Engineer: What surface of the YmaF family protein from Bacillota does this 67-residue minibinder cover?

The target is: MAHTSLHVHDHTGLTTCNDEHCHIHPGVTTPPVPYGDNHYHEIIGQTTYQDGHYHSYRANTTLAAYLPNGYHTHYASFETSFADGHVHSIMGYVMPVKPEIE

The starting binder is: QNRIYMTAEDLVKMAEQMLRNAARNRSFKFARRAAREMYYMVREDFPDELDDEQYDRLKKAYEEAFQ

Predicted starting complex, target first:
Amino acid sequence: MAHTSLHVHDHTGLTTCNDEHCHIHPGVTTPPVPYGDNHYHEIIGQTTYQDGHYHSYRANTTLAAYLPNGYHTHYASFETSFADGHVHSIMGYVMPVKPEIE
Amino acid sequence: QNRIYMTAEDLVKMAEQMLRNAARNRSFKFARRAAREMYYMVREDFPDELDDEQYDRLKKAYEEAFQ
Repeated sequence: MAHTSLHVHDHTGLTTCNDEHCHIHPGVTTPPVPYGDNHYHEIIGQTTYQDGHYHSYRANTTLAAYLPNGYHTHYASFETSFADGHVHSIMGYVMPVKPEIE
Repeated sequence: QNRIYMTAEDLVKMAEQMLRNAARNRSFKFARRAAREMYYMVREDFPDELDDEQYDRLKKAYEEAFQ
């Protein structure tokens, strides 16, 4: 039984609204990074341009949190790069996925 | 062994939070679309895992966000 199925998770969401503005962090994670008999993903990218600037980010999710029916998700909690004198936080679960190939 | 397992209640709480964020932040189209996709995934792909109270909570959060 294969445990290294390729998949990604949509992580799109809203940053914290620091200093009276927020950004969107659009996109999907990297493919899985194996870790023992589990895996994690990286979240890499840039926020939307808002209030005259944007932020970059790169962080790892937690290992998989398994759901019924073959679904799983991951949690992530991290800060963006420093830009325009501040950072934003990004936190939450990515969109659950049920890998179709076993 | 060291795997983390989420319950149906955890899934409902996760979906509710995304939907509440969508209700509060109506101008953020992509975040709102993600919340709608989460709602339909839970409703369509977990038909037997949620009880009536959990479905009612999820439906109310969706209506607040998208009605």

Analyst: It covers a largely hydrophobic patch around target strand residues A65 to P68, Y71 and Y93, plus loops bearing L14, I24, M95 and P96. All structures and binding effects here come from a prediction model, not from experiments. Each candidate is compared with the parent, the best design so far.

Engineer: What does L11F+F28N do? In the binder, L11 of helix 1 touches target L67, and loop residue F28 touches target L14 and I24.

Analyst: It gives a predicted loss. F11 still meets L67, but N28 lets go of I24. Reduced hydrophobic cover may matter, though either substitution could be responsible.

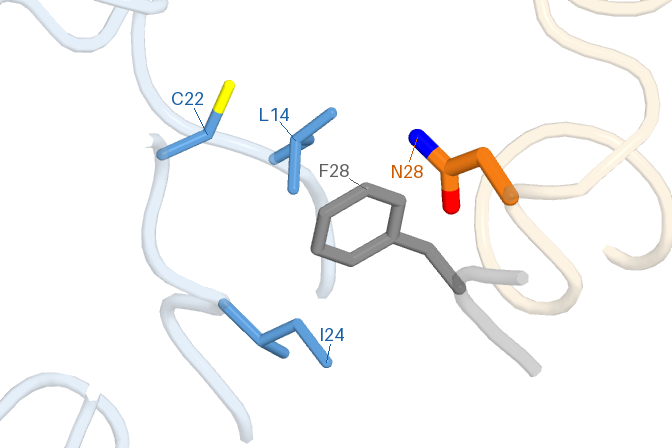
F28N is shown with the old side chain gray, the new one orange, and target L14, C22 and I24 blue. In every panel, a dashed line is a polar contact in that particular model; the text goes by what most predictions agree on, which may be fewer bonds.

Engineer: And M6L? This loop methionine contacts target A65, L67, T73 and Y93, with a backbone hydrogen bond to Y66.

Analyst: A predicted gain makes this the parent. Leucine keeps everything except T73, while binder A31 and A34 pick up target L14 and T12, respectively. A less flexible hydrophobic side chain may seat the binder better.

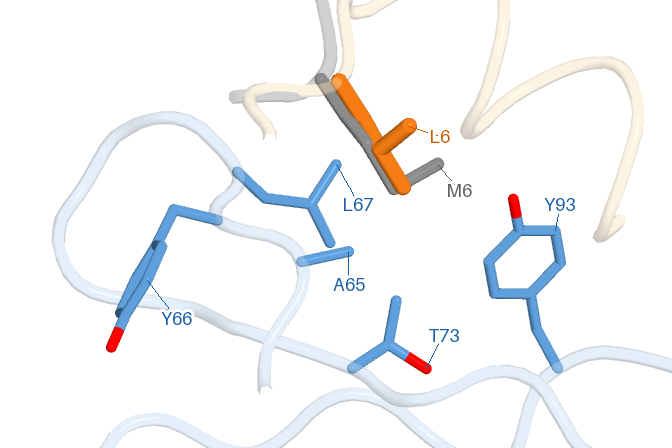
M6L appears among target A65, Y66, L67, T73 and Y93.

Engineer: What about F30T+F46Y? F30 in helix 2 rests on target I24, and loop residue F46 on target P68 and Y71.

Analyst: The pair brings a predicted loss. The binder shifts, T30 has no stable contact, and Y46 keeps only P68. Both substitutions add polarity at hydrophobic contacts, a possible cause.

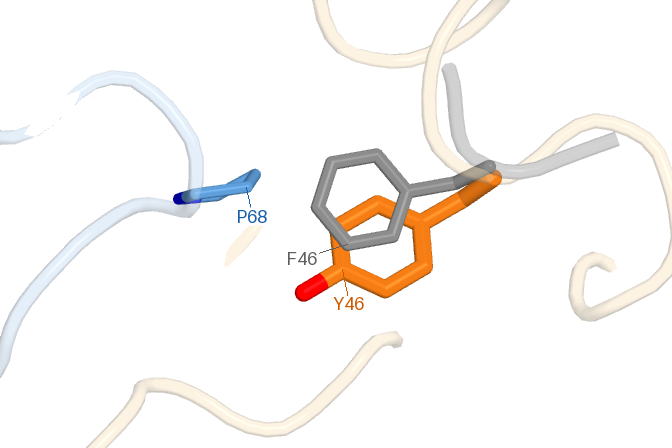
F46Y is shown near target P68, with the old binder overlaid on the new pose.

Engineer: How does Q1Y+L6K fare? Terminal Q1 hydrogen-bonds to target D37, and L6 sits among target A65, L67 and Y93.

Analyst: The predicted loss is large, and the binder cannot be placed reliably. Burying lysine's charge in a hydrophobic patch is a plausible cause, but Q1Y could contribute.

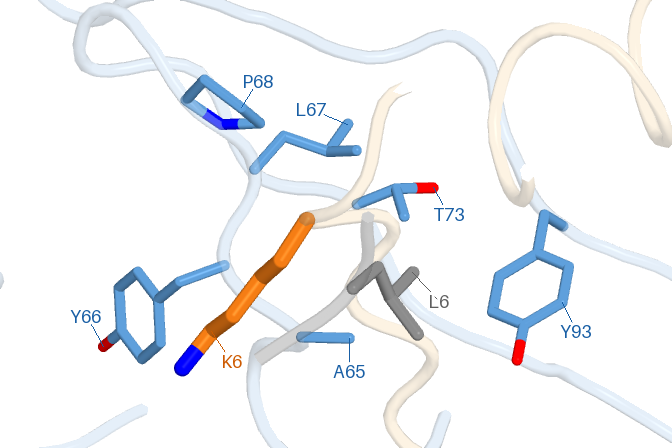
L6K is overlaid on the parent's pose near target A65, L67 and Y93.

Engineer: And Q1K alone, at that same contact with target D37?

Analyst: The prediction is essentially unchanged, so the parent stays. Lysine only grazes D37, suggesting the hydrogen bond matters little.

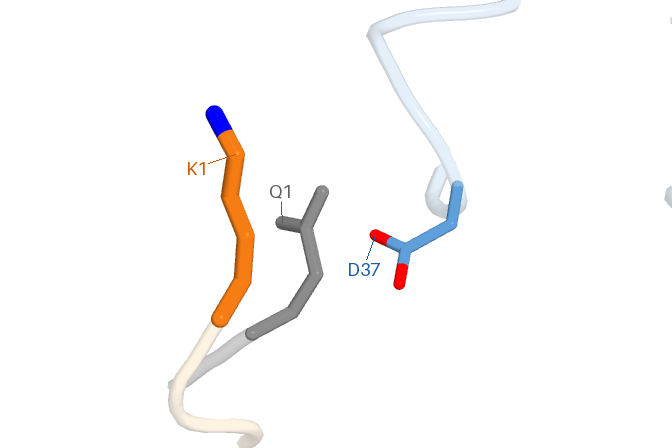
Q1K appears beside target D37.

Engineer: What happens with A31L, where helix 2 meets target G13 and L14?

Analyst: There is a predicted gain, and it is carried forward. Leucine keeps both contacts and reaches target I24, while binder F30 adds target P26 and T48. It probably fills space that alanine leaves empty.

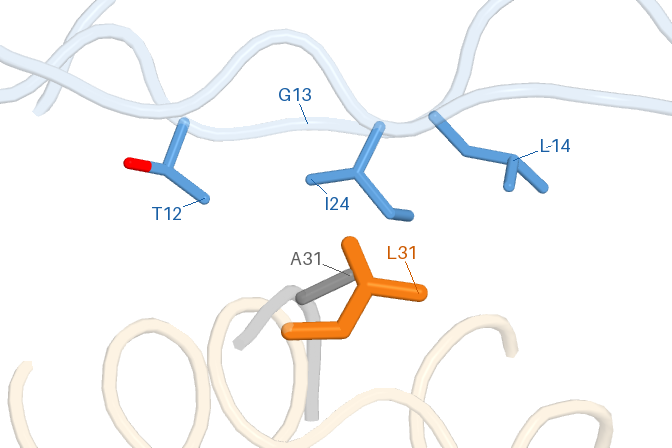
A31L faces target T12, G13, L14 and I24.

Engineer: And F46L, replacing the ring against target P68 and Y71?

Analyst: That is a predicted loss. Leucine touches target N69 and Y71 but not P68, and binder E49 loses its hydrogen bond to N69. A flat ring may suit the proline better.

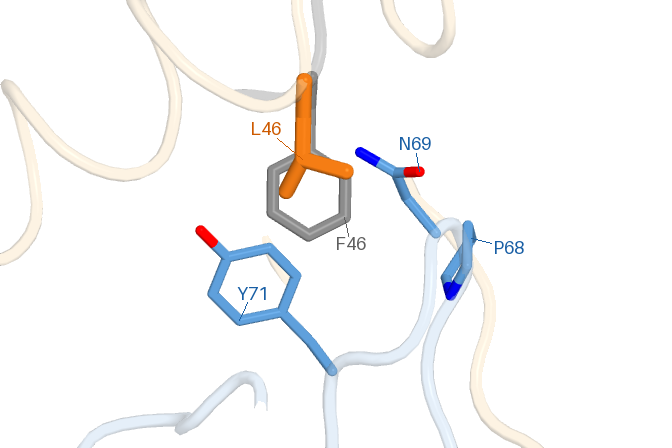
F46L is drawn with target P68, N69 and Y71.

Engineer: What of N21F+E37Q? N21 in helix 1 brushes target L14, and E37 in helix 2 lies near the similarly charged target D10.

Analyst: Together they produce a predicted loss. F21 settles against L14 and Q37 against target M95, but binder F30 leaves target I24 and T48. That may outweigh any relief from charge repulsion.

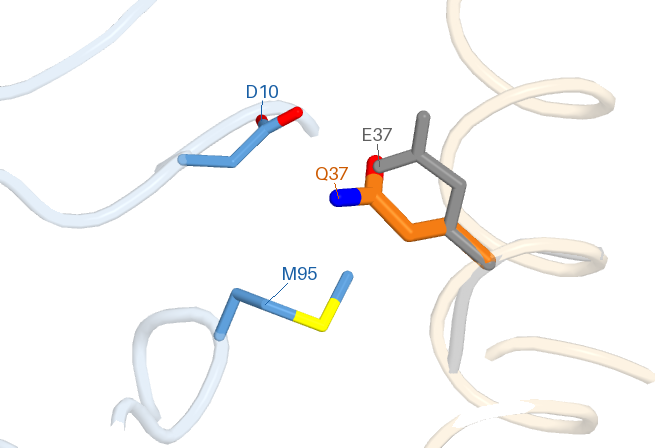
E37Q sits near target D10 and M95.

Engineer: And L11D, at helix 1's contact with target L67?

Analyst: A large predicted loss follows. Aspartate hardly reaches L67, the binder shifts, and its F28 and F30 both leave target I24. A charge is probably costly against this nonpolar surface.

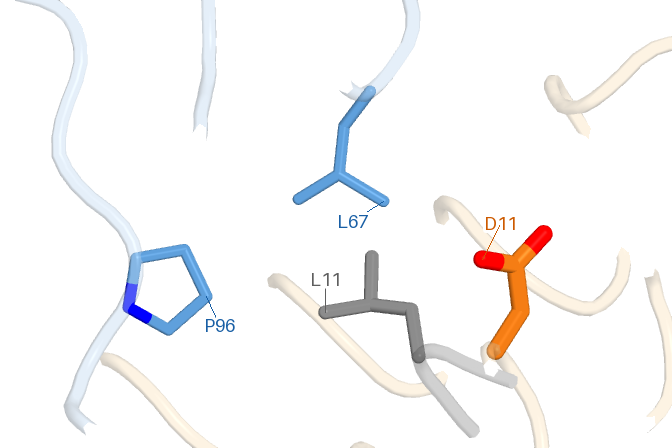
L11D is shown with target L67 and P96.

Engineer: How about F46I, again at the ring touching target P68 and Y71?

Analyst: This candidate shows a predicted loss. Isoleucine contacts target L67, Y71 and P96 and bonds to N69 through the backbone, but misses P68. Binder D45 also loses its hydrogen bonds to N69 and Y71, so the branched side chain may rearrange this loop.

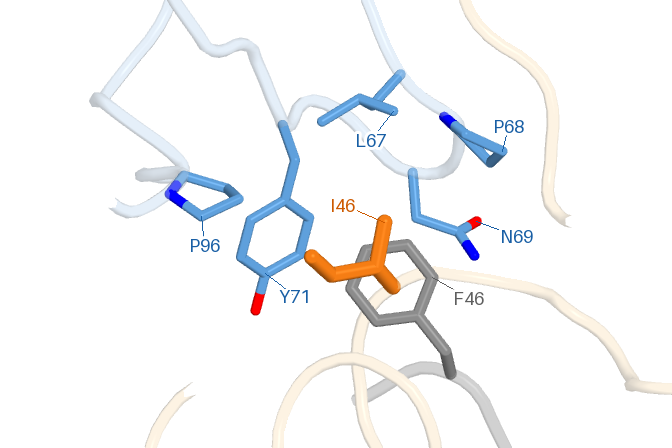
F46I appears among target L67, P68, N69, Y71 and P96.

Engineer: What does I4R do? This loop residue touches target A65 and pairs its backbone with target Y66.

Analyst: Predicted binding holds level, and the parent stays. Arginine keeps both contacts and adds a hydrogen bond to target Y93. The backbone pairing may matter more than the side chain.

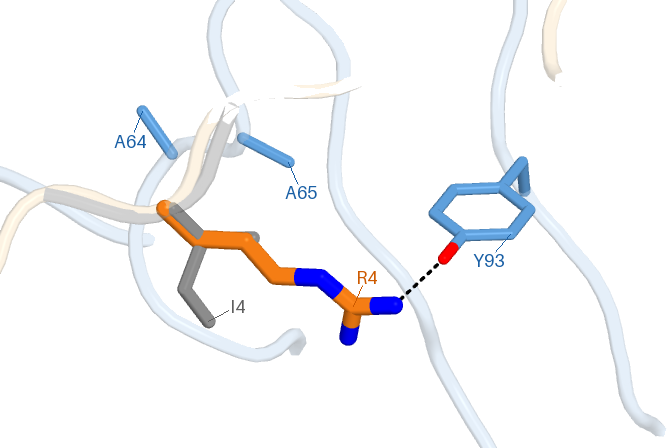
I4R lies beside target A64, A65 and Y93.

Engineer: And its neighbor, R3K, which leans on target Y66?

Analyst: No real change is predicted, so it is not kept. Lysine also leans on Y66, as one might expect of another long, positive side chain.

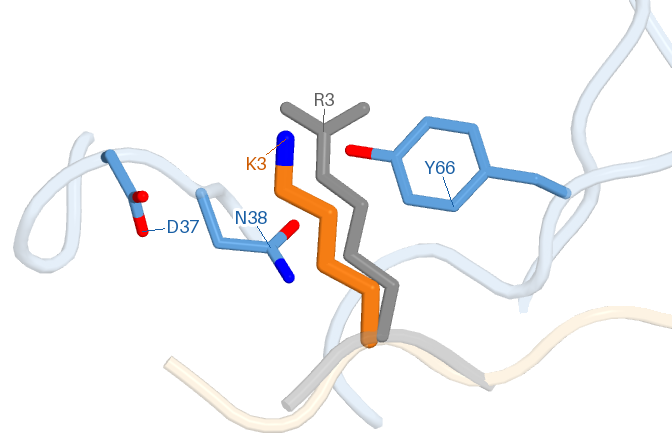
R3K is drawn with target D37, N38 and Y66.

Engineer: What about F28Y? In this parent, F28 touches target I24 and Q50.

Analyst: It roughly ties with the parent, which stays. Tyrosine contacts target L14 and I24, so the loop seems to accommodate the hydroxyl.

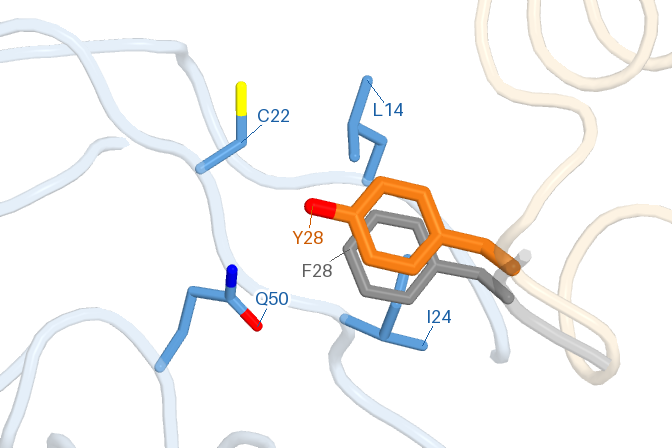
F28Y appears near target L14, C22, I24 and Q50.

Engineer: And F28S+F30Y, changing that same residue along with the ring on target I24, P26 and T48?

Analyst: The result is a predicted gain and a new parent. S28 only skims I24, while Y30 keeps all three contacts. These contacts do not explain the gain, and neither substitution can be credited alone.

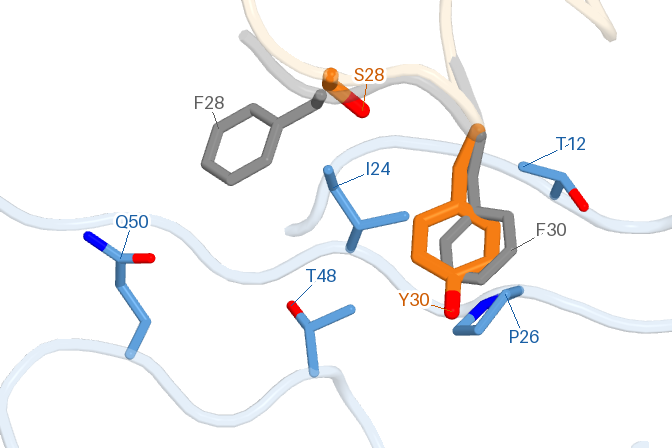
F28S+F30Y is shown with target T12, I24, P26, T48 and Q50.

Engineer: How does Y5R+M41L do? Loop residue Y5 rests on target Y66, and M41 in helix 2 on target Y71 and P96.

Analyst: It is neutral in the prediction and is left behind. R5 nearly leaves Y66, while L41 keeps both contacts and adds target M95. The effects could be small or could cancel.

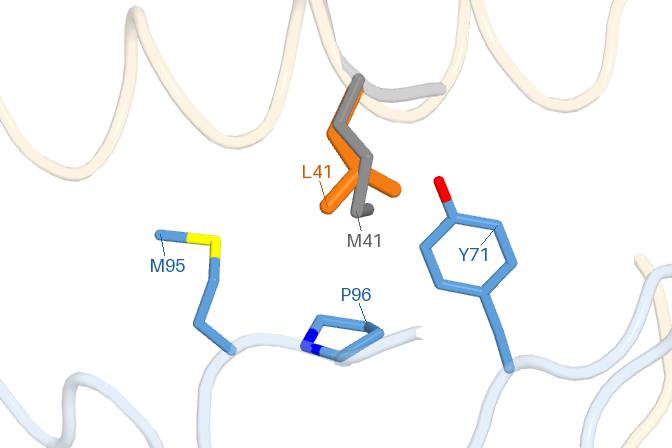
M41L faces target Y71, M95 and P96.

Engineer: And R3P+I4K, in the stretch running along target A65 and Y66?

Analyst: Neither gain nor loss is predicted, so the parent stands. P3 touches Y66, and K4 keeps A65 and the backbone bond to Y66, again suggesting that these side chains can vary.

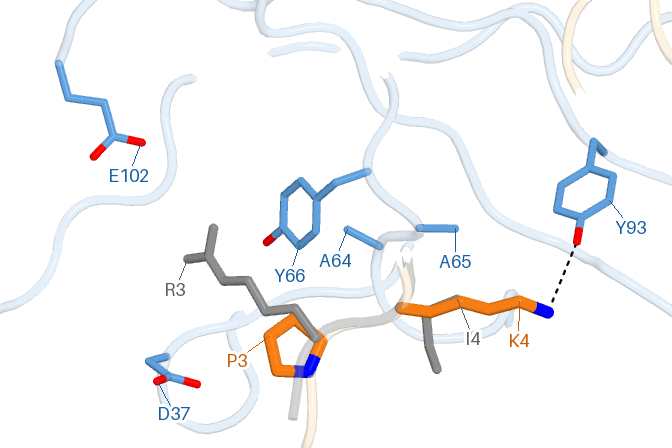
R3P+I4K is drawn with target residues including A65, Y66 and Y93.

Engineer: What about D45K? This loop aspartate touches and hydrogen-bonds to target Y71, with a backbone bond to target N69.

Analyst: The prediction scarcely moves, and D45 stays. Lysine retains everything but the hydrogen bond to Y71, which therefore looks dispensable.

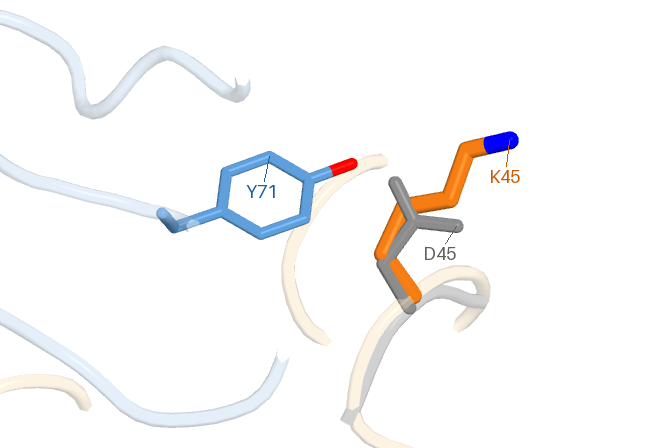
D45K appears beside target Y71.

Engineer: And L31Y, where leucine now contacts target G13 and I24?

Analyst: It causes a large predicted loss. Tyrosine touches target G13 and L14 but not I24, and binder Y30 loses target P26. The ring is probably too bulky for a space that leucine fits.

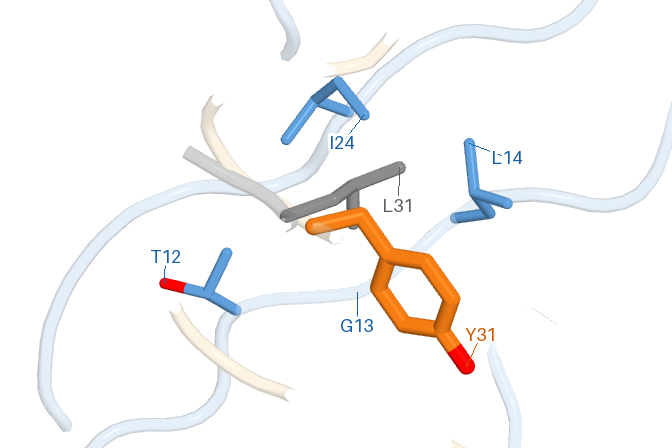
L31Y faces target T12, G13, L14 and I24.

Engineer: What does E37L do? The glutamate touches target M95 and is still near target D10.

Analyst: Predicted binding is about the same, so the parent remains. Leucine removes the charge but only brushes M95. Either the repulsion is minor or weaker packing offsets its removal.

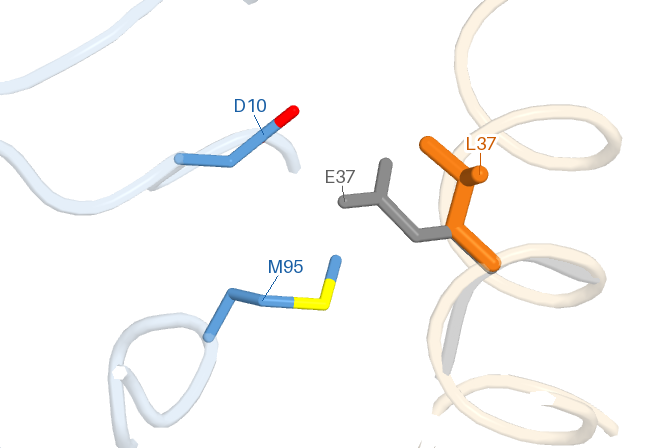
E37L sits near target D10 and M95.

Engineer: Which design is best overall?

Analyst: The one carrying M6L+F28S+F30Y+A31L, with a large predicted gain over the start and a confidently modelled interface.

Its sequence is: QNRIYLTAEDLVKMAEQMLRNAARNRSSKYLRRAAREMYYMVREDFPDELDDEQYDRLKKAYEEAFQ

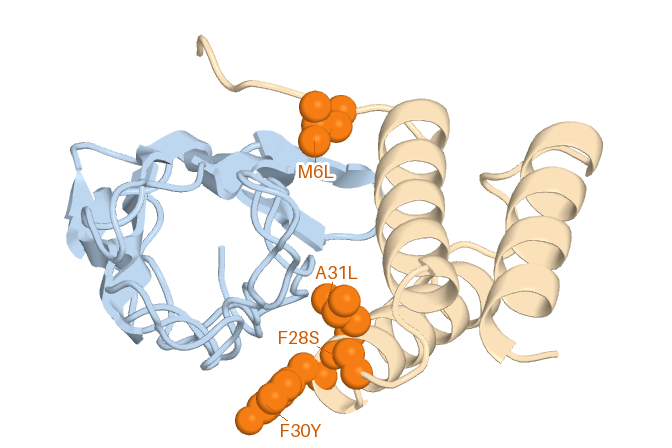
The whole complex shows the target in pale blue and the binder in pale orange, with the substituted side chains as orange spheres.

Engineer: So what does this target want from a binder?

Analyst: The predictions favor well-fitted hydrophobic side chains on two patches. On the strand patch, they favor leucine at binder positions 6 and 11 against target L67, and phenylalanine at 46 against target P68 and Y71. The backbone at binder positions 4 and 6 pairs with target Y66. On the loop patch, they favor leucine at binder position 31, between alanine and tyrosine in size, next to a ring at 30 covering target I24, P26 and T48. That ring does best as tyrosine, together with serine at 28.

Binder positions 1, 3, 4 and 45 appear tolerant, and adding a hydrogen bond or removing a like charge does not by itself bring a predicted gain. The predictions argue against a charge at 11 and probably at 6, a bulky ring at 31, and branched aliphatic side chains at 46.